The target is a bacterial Rrf2 family transcriptional regulator, or possibly one domain of it: MKITTRASYTVRALLDLAQNSENGRPVRLSDISLREGISHAYLEQLFNQLKRVGVVKGKKGPGGGYVLSLPLGEILMGNVIRAVEGDEKLFLCTEETVGEDSCRRYSYCTTHHLWERLSSRVHEFLNSITLADLLRDAGYPGKGEERRNAENLS

The starting binder is a nanobody, numbered sequentially along its chain: QVQLVETGGGLVQAGGSLRLSCVASGGTFKIAYVGWFRQAPGKERDFVAGIYWIHDITYYQDSVKGRFTISRDNAKNTVYLQMNSLKPEDTAVYYCKALVFLDDDPDDVVDVWGRGTLVTVSS

Computed backbone of the complex, before any changes:
């Protein structure tokens, strides 16, 4: 699982959706785009990928937009990031080398087990973090009426 | 019409094990997510464990982590909850919930609940 700016934008967009989805009302991508500074076209790409894994659902027509398909405590950051980044390894053995070690060593590399263990720990961590956890860390105790309290409680 | 049926509940002594099954059937659908929930007498329904179908990503409530294992059989549209090292506080009615795409349409998503299965853990 690779982590890029796609992951950052996706998490920011989901947090925005959660904070602005009062009583389960849909949130428009144009409004998320305006608030978060992420292009509307890019949000469309990200949200299509999130729909395919059941994180968000589109609502058509006037007053339409997007809603979360799952409760905040059941939306895992590992699933969200996997949906937009795909199945690529977090550490491709060739992405980062200490002391300029080359790819030709990786077929014989004894440190491969280190990177596999680290990747596993990163996946375990991301799969333990919910959207509810992120809202709570930002000072929002839950969805609905508590958005302003984050500034006062931190 | 998609239906969920839980089986595998019963009476077990503390320290014992049970395996719950949740079978999804009816109509044309694809599963996006299945969660196990439980409701103890006089309490609200609490999350226990969940599985994201597409990527096989699992998540557990802290109190059951290391003791319970959620898994799936994609060919049978079935989710299992293996419950080991059971404690009296695990006594509850266990429900499965599925988030499903109807008619292979990712925009046509519904929640479906099972009827529940009783698990009783005696001291």

The site centres on a target loop carrying Leu70, Glu74 and Leu76. Helical residues, including Lys51, Val53, Asn79 and Arg82, lie around it, along with Lys57 on a strand. The nanobody meets this surface with all three CDRs and two framework phenylalanines. All structures and binding outcomes here are computed, and none is measured.

## Round 1: positions 52 and 97

With p.Tyr52Ile/p.Lys97Asn, the binder likely ranks far below the parent sequence, and no reliable complex is modelled. In the parent, CDR2 Tyr52 rests against the target's Leu70, Leu76 and Asn79 and hydrogen-bonds to the backbone of Glu74 and Leu76. CDR3 Lys97 forms a salt bridge with that same Glu74. The swaps remove a ring, a hydroxyl and a charge together, so this round cannot apportion the damage.

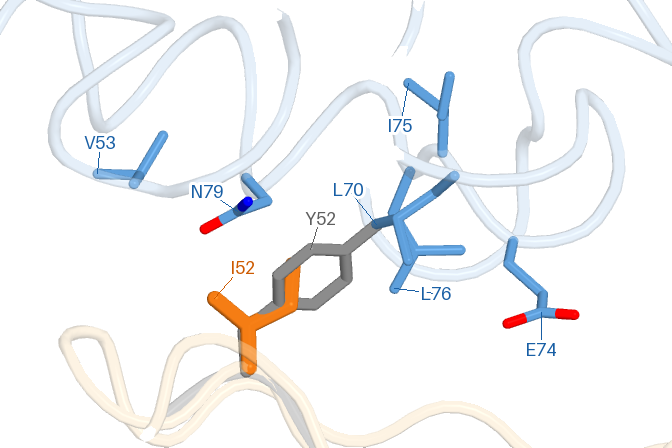
The p.Tyr52Ile swap, overlaid on the parent's pose near target Leu70, Glu74 and Leu76, with the old side chain gray, the new one orange and target residues blue. Each close-up shows one of several predicted models, with close polar atoms joined by dashes; the discussion ignores those that don't recur across predictions.

## Round 2: positions 32 and 57

For the p.Ala32Gln/p.Ile57Ala variant, predicted affinity declines steeply, leaving no trustworthy pose. CDR1 Ala32 only grazes the target's Val53 and Gly54, while CDR2 Ile57 lies against its Asn79 and Asn127. Glutamine may crowd the first spot, alanine may leave a gap at the second, or both.

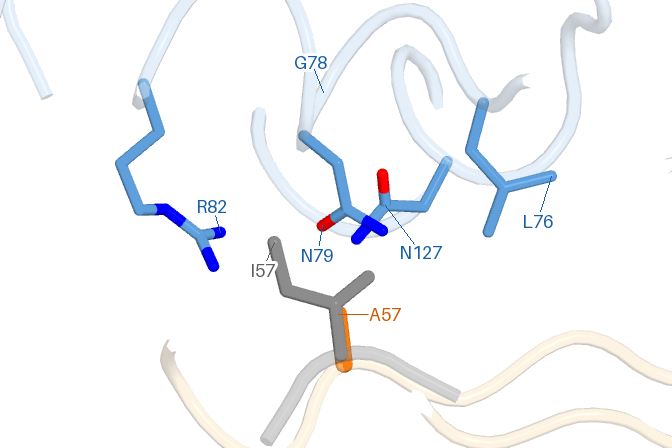
The p.Ile57Ala swap beside target Asn79, Arg82 and Asn127.

## Round 3: positions 107 and 109

With p.Asp107Leu/p.Val109Gly in place, the binder appears to underperform the parent badly and finds no convincing placement. Both residues belong to CDR3. Asp107 pairs with the target's Lys51, and Val109 meets its Lys57 through packing and a backbone hydrogen bond. Leucine cannot make the salt bridge, and glycine may loosen the loop, but the two effects are not separated.

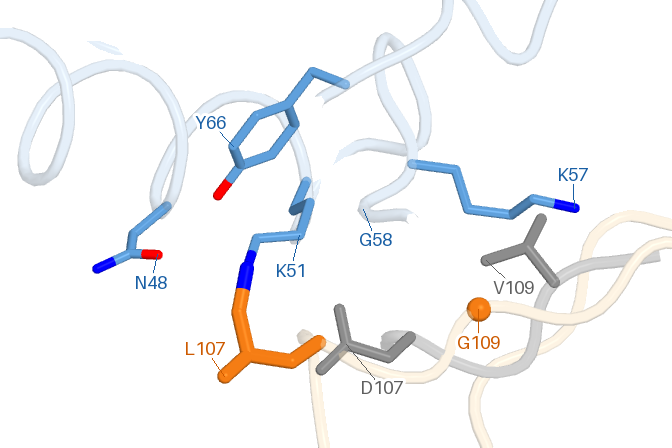
The p.Asp107Leu/p.Val109Gly swaps near target Lys51 and Lys57.

## Round 4: position 101

When you put p.Phe101Leu into the binder, predicted affinity falls sharply and the docking becomes uncertain. CDR3 Phe101 lies over the target's Gly54. Having no side chain, glycine leaves backbone exposed, and a flat ring probably covers that better than a branched leucine does.

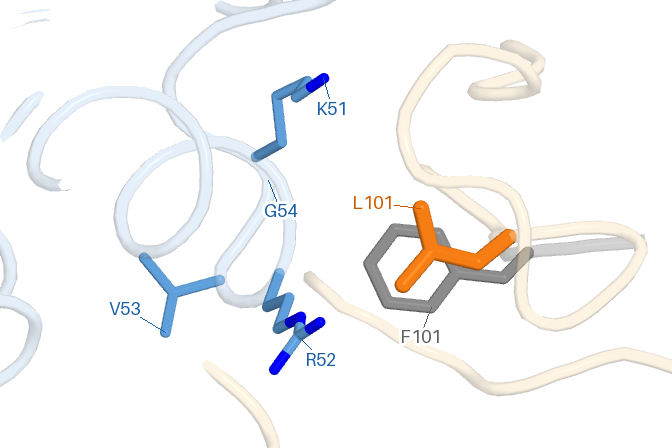
The p.Phe101Leu swap near target Arg52, Val53 and Gly54.

## Round 5: position 52

The binder with p.Tyr52Phe is predicted to roughly match the parent. Phe52 keeps the packing against the target's Leu70, Leu76 and Asn79 but gives up the backbone hydrogen bonds, and the binder's Phe101 picks up target Arg52. The hydroxyl therefore looks dispensable here. With no clear gain, the parent keeps tyrosine.

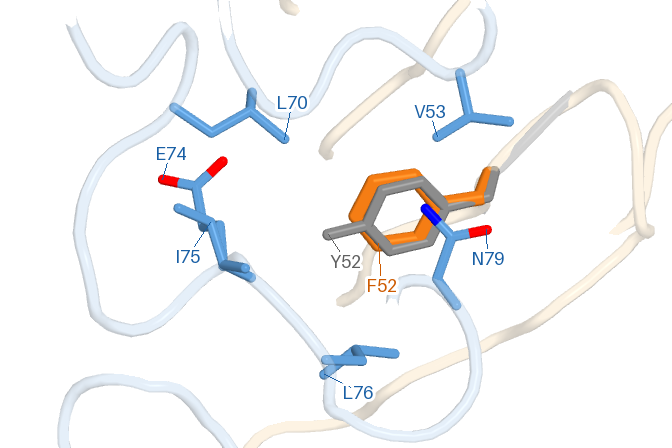
The p.Tyr52Phe swap among target Leu70, Glu74, Leu76 and Asn79.

## Round 6: position 33

With p.Tyr33Leu, the binder likely ranks well beneath the parent, with no dependable pose. CDR1 Tyr33 packs against the target's Leu70 and Glu74 and hydrogen-bonds to the glutamate. Leucine is hydrophobic but shorter and has no hydroxyl, so it probably cannot serve both neighbours.

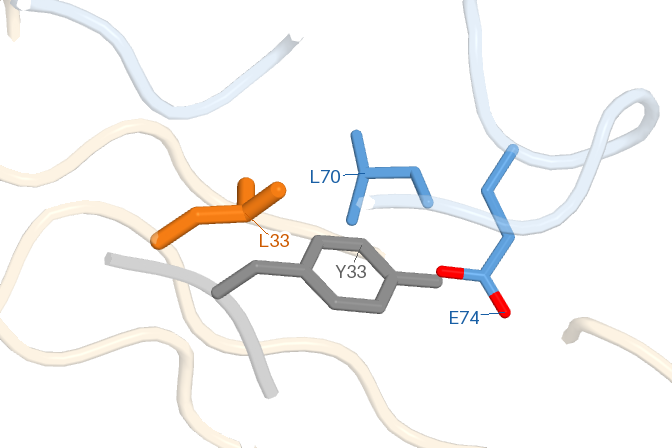
The p.Tyr33Leu swap beside target Leu70 and Glu74.

## Round 7: position 52

For p.Tyr52Ile alone, modelled affinity drops heavily, and the complex cannot be placed with confidence. This swap is thus enough to account for round 1, leaving the importance of binder Lys97 unresolved. Since phenylalanine is tolerated, I infer that the surface around target Leu76 and Asn79 needs the reach and flat face of a ring.

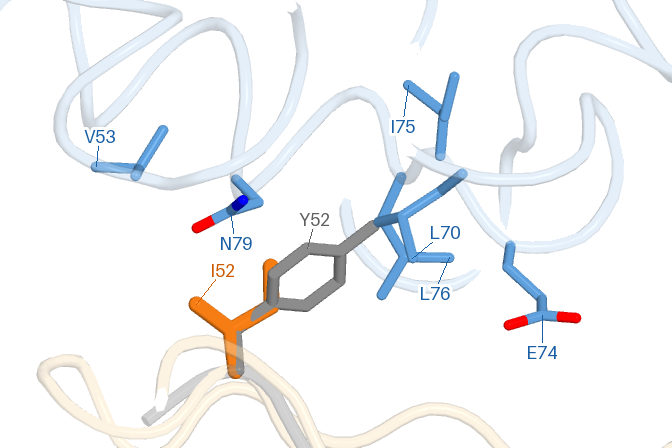
The p.Tyr52Ile swap, overlaid on the parent's pose near target Leu70, Leu76 and Asn79.

## Round 8: positions 52 and 99

With p.Tyr52Phe/p.Leu99Met in place, the binder appears far weaker than the parent, and its pose is unresolved. CDR3 Leu99 normally nestles against the target's Gly54, Ser69 and Leu70. Phe52 is harmless by itself, so suspicion falls on the longer, more flexible methionine, though the fault could lie in the combination.

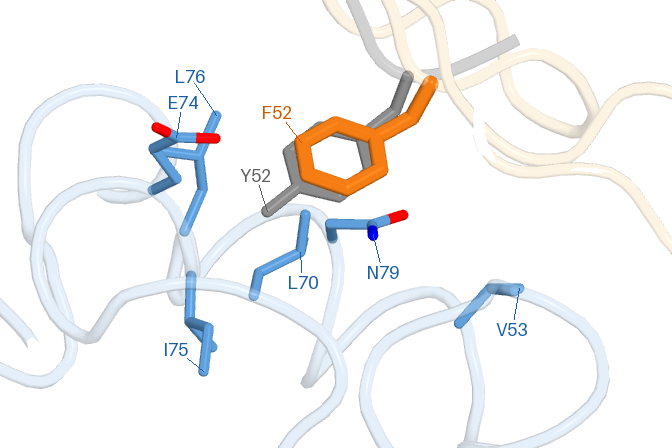
The p.Tyr52Phe swap near target Leu70, Glu74 and Leu76.

## Round 9: position 99

Put p.Leu99Tyr into the binder and expected affinity plunges, with no credible complex. Tyrosine brings a large, rigid ring to the spot leucine fills between target Gly54, Ser69 and Leu70. Taken with the methionine result, this suggests a niche that is particular about shape.

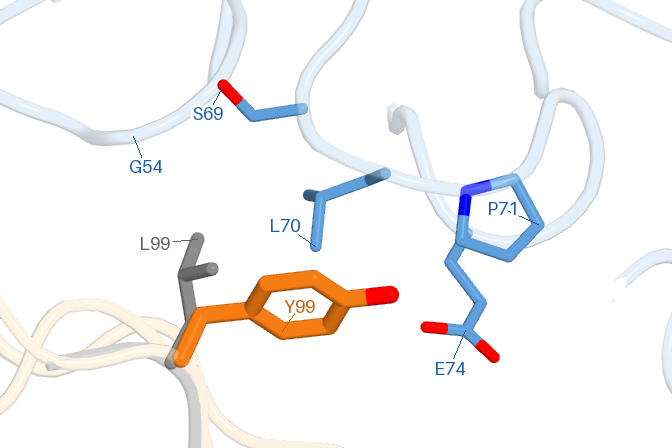
The p.Leu99Tyr swap near target Gly54, Ser69 and Leu70.

## Round 10: position 57

The binder with p.Ile57Val is predicted to underperform the parent by a wide margin, again without a reliable pose. Valine is just one carbon smaller, so the binder may need isoleucine's full length to reach target Asn79 and Asn127. That would fit round 2, although the contacts hardly explain so large an effect.

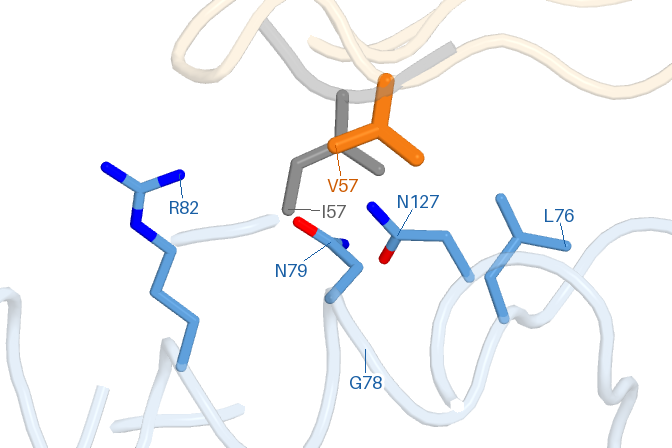
The p.Ile57Val swap beside target Asn79 and Asn127.

## Round 11: position 109

With p.Val109Ala, the binder likely ranks above the parent. Ala109 only brushes the target's Lys57, giving up valine's packing and backbone hydrogen bond, while the binder's Phe101 and Pro106 now both lean on target Arg52. Perhaps a smaller side chain lets CDR3 settle against the helix without the floppiness of glycine. This variant becomes the parent sequence.

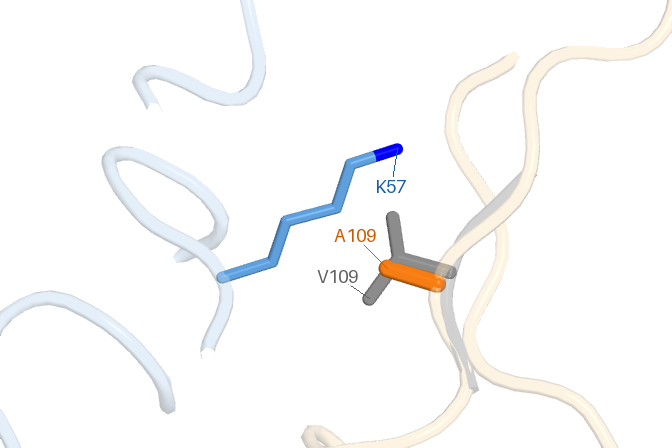
The p.Val109Ala swap beside target Lys57.

## Round 12: position 59

For the p.Tyr59Lys variant, predicted affinity holds about steady. CDR2 Tyr59 spans the target's Leu76, Ser128 and Thr130, whereas lysine keeps only Leu76.

Elsewhere, binder Asp107 gains a hydrogen bond to the backbone of target Gly58, Ala109 bonds through its own backbone to target Lys57, and Tyr52 shifts its packing from target Leu70 to Glu74. Binder Phe47 and Pro106 let go of target Glu74 and Arg52, respectively. These changes seem to balance, and the swap is not kept.

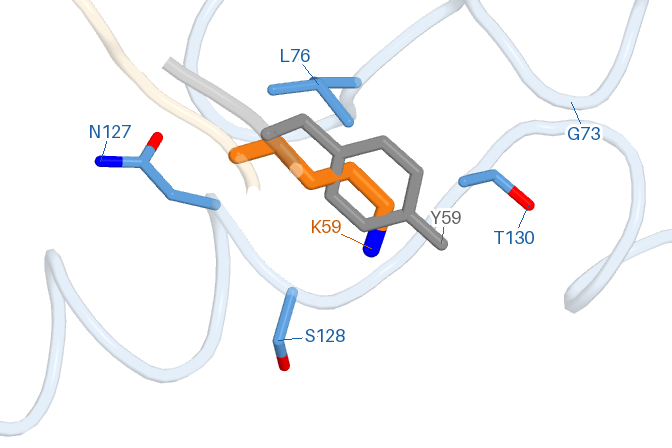
The p.Tyr59Lys swap near target Leu76, Ser128 and Thr130.

## Round 13: positions 99 and 106

With p.Leu99Pro/p.Pro106Arg in place, the binder appears to fall far behind the parent, and no pose is convincing. Proline at 99 restricts the backbone and removes leucine's reach toward target Leu70. Binder Pro106 lies against the target's Lys51 and Arg52, where an arginine would face like charges. Either swap could be responsible.

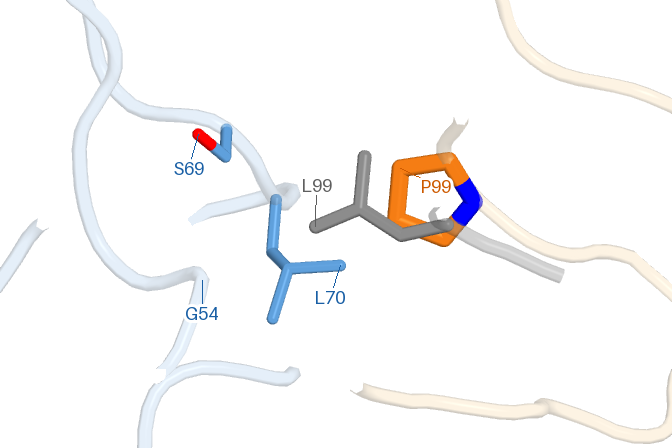
The p.Leu99Pro swap, overlaid on the parent's pose near target Gly54, Ser69 and Leu70.

## Round 14: positions 55 and 111

When you put p.His55Phe/p.Asp111Leu into the binder, predicted affinity rises. In the parent, CDR2 His55 hydrogen-bonds to the target's Asn79 and packs against Arg82. Phenylalanine trades that bond for broader packing across target Val53, Arg82 and Ala83, a patch whose nonpolar carbons should suit it. In CDR3, Asp111 skims target Ser69, and leucine adds a light touch on Leu70.

Binder Ala109 also regains its backbone bond to target Lys57, and Tyr52 shifts from target Leu70 to Glu74. Neither swap is tested alone, so the credit belongs to the pair, and both are carried forward.

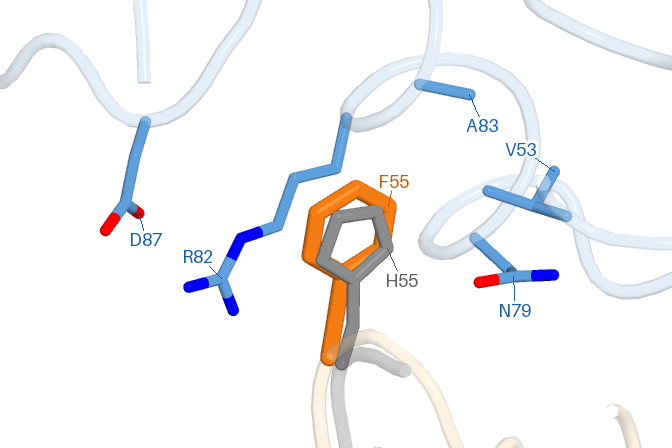
The p.His55Phe swap among target Val53, Asn79, Arg82 and Ala83.

## Round 15: positions 32 and 99

The binder with p.Ala32Trp/p.Leu99Phe is expected to bind much more weakly than the parent, and yields no secure pose. Both swaps put bulky rings near target Gly54, where alanine and leucine sit in the parent. Crowding is plausible, though it cannot be pinned on either residue.

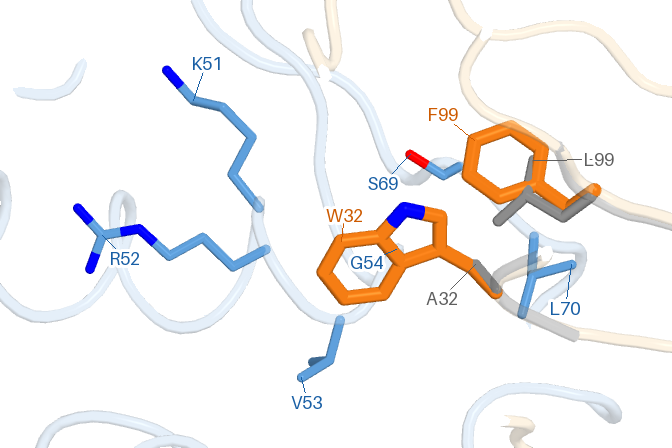
The p.Ala32Trp/p.Leu99Phe swaps, overlaid on the parent's pose near target Val53, Gly54, Ser69 and Leu70.

## What the target wants

The best design is the round 14 variant, carrying p.His55Phe/p.Val109Ala/p.Asp111Leu: QVQLVETGGGLVQAGGSLRLSCVASGGTFKIAYVGWFRQAPGKERDFVAGIYWIFDITYYQDSVKGRFTISRDNAKNTVYLQMNSLKPEDTAVYYCKALVFLDDDPDDAVLVWGRGTLVTVSS

It is predicted to bind far better than the starting nanobody, with a confidently modelled interface.

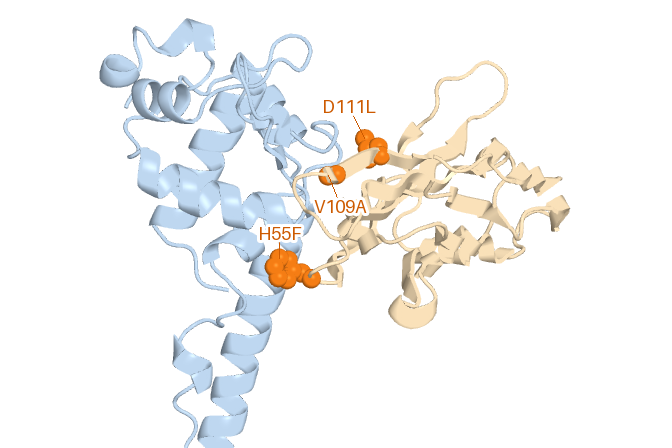
The final complex, with the target pale blue, the binder pale orange and the side chains changed from the start as orange spheres.

The predictions favor aromatic rings at binder positions 33, 52 and 101: tyrosine against target Leu70 and Glu74, tyrosine or phenylalanine against Leu76 and Asn79, and phenylalanine over Gly54. They also favor isoleucine at 57 and leucine at 99, where every variant tried fares much worse. The best design retains salt bridges from binder Lys97 to target Glu74 and from binder Asp107 to target Lys51, though neither is tested in isolation.

The modelled gains come from alanine at binder position 109 and from phenylalanine at 55 together with leucine at 111, while position 59 accepts either tyrosine or lysine. The predictions argue against replacing the rings at 33, 52 and 101 with aliphatic side chains, shortening Ile57 or reshaping Leu99. More tentatively, they disfavor bulk at 32 and a positive charge at 106, facing the target's Lys51 and Arg52.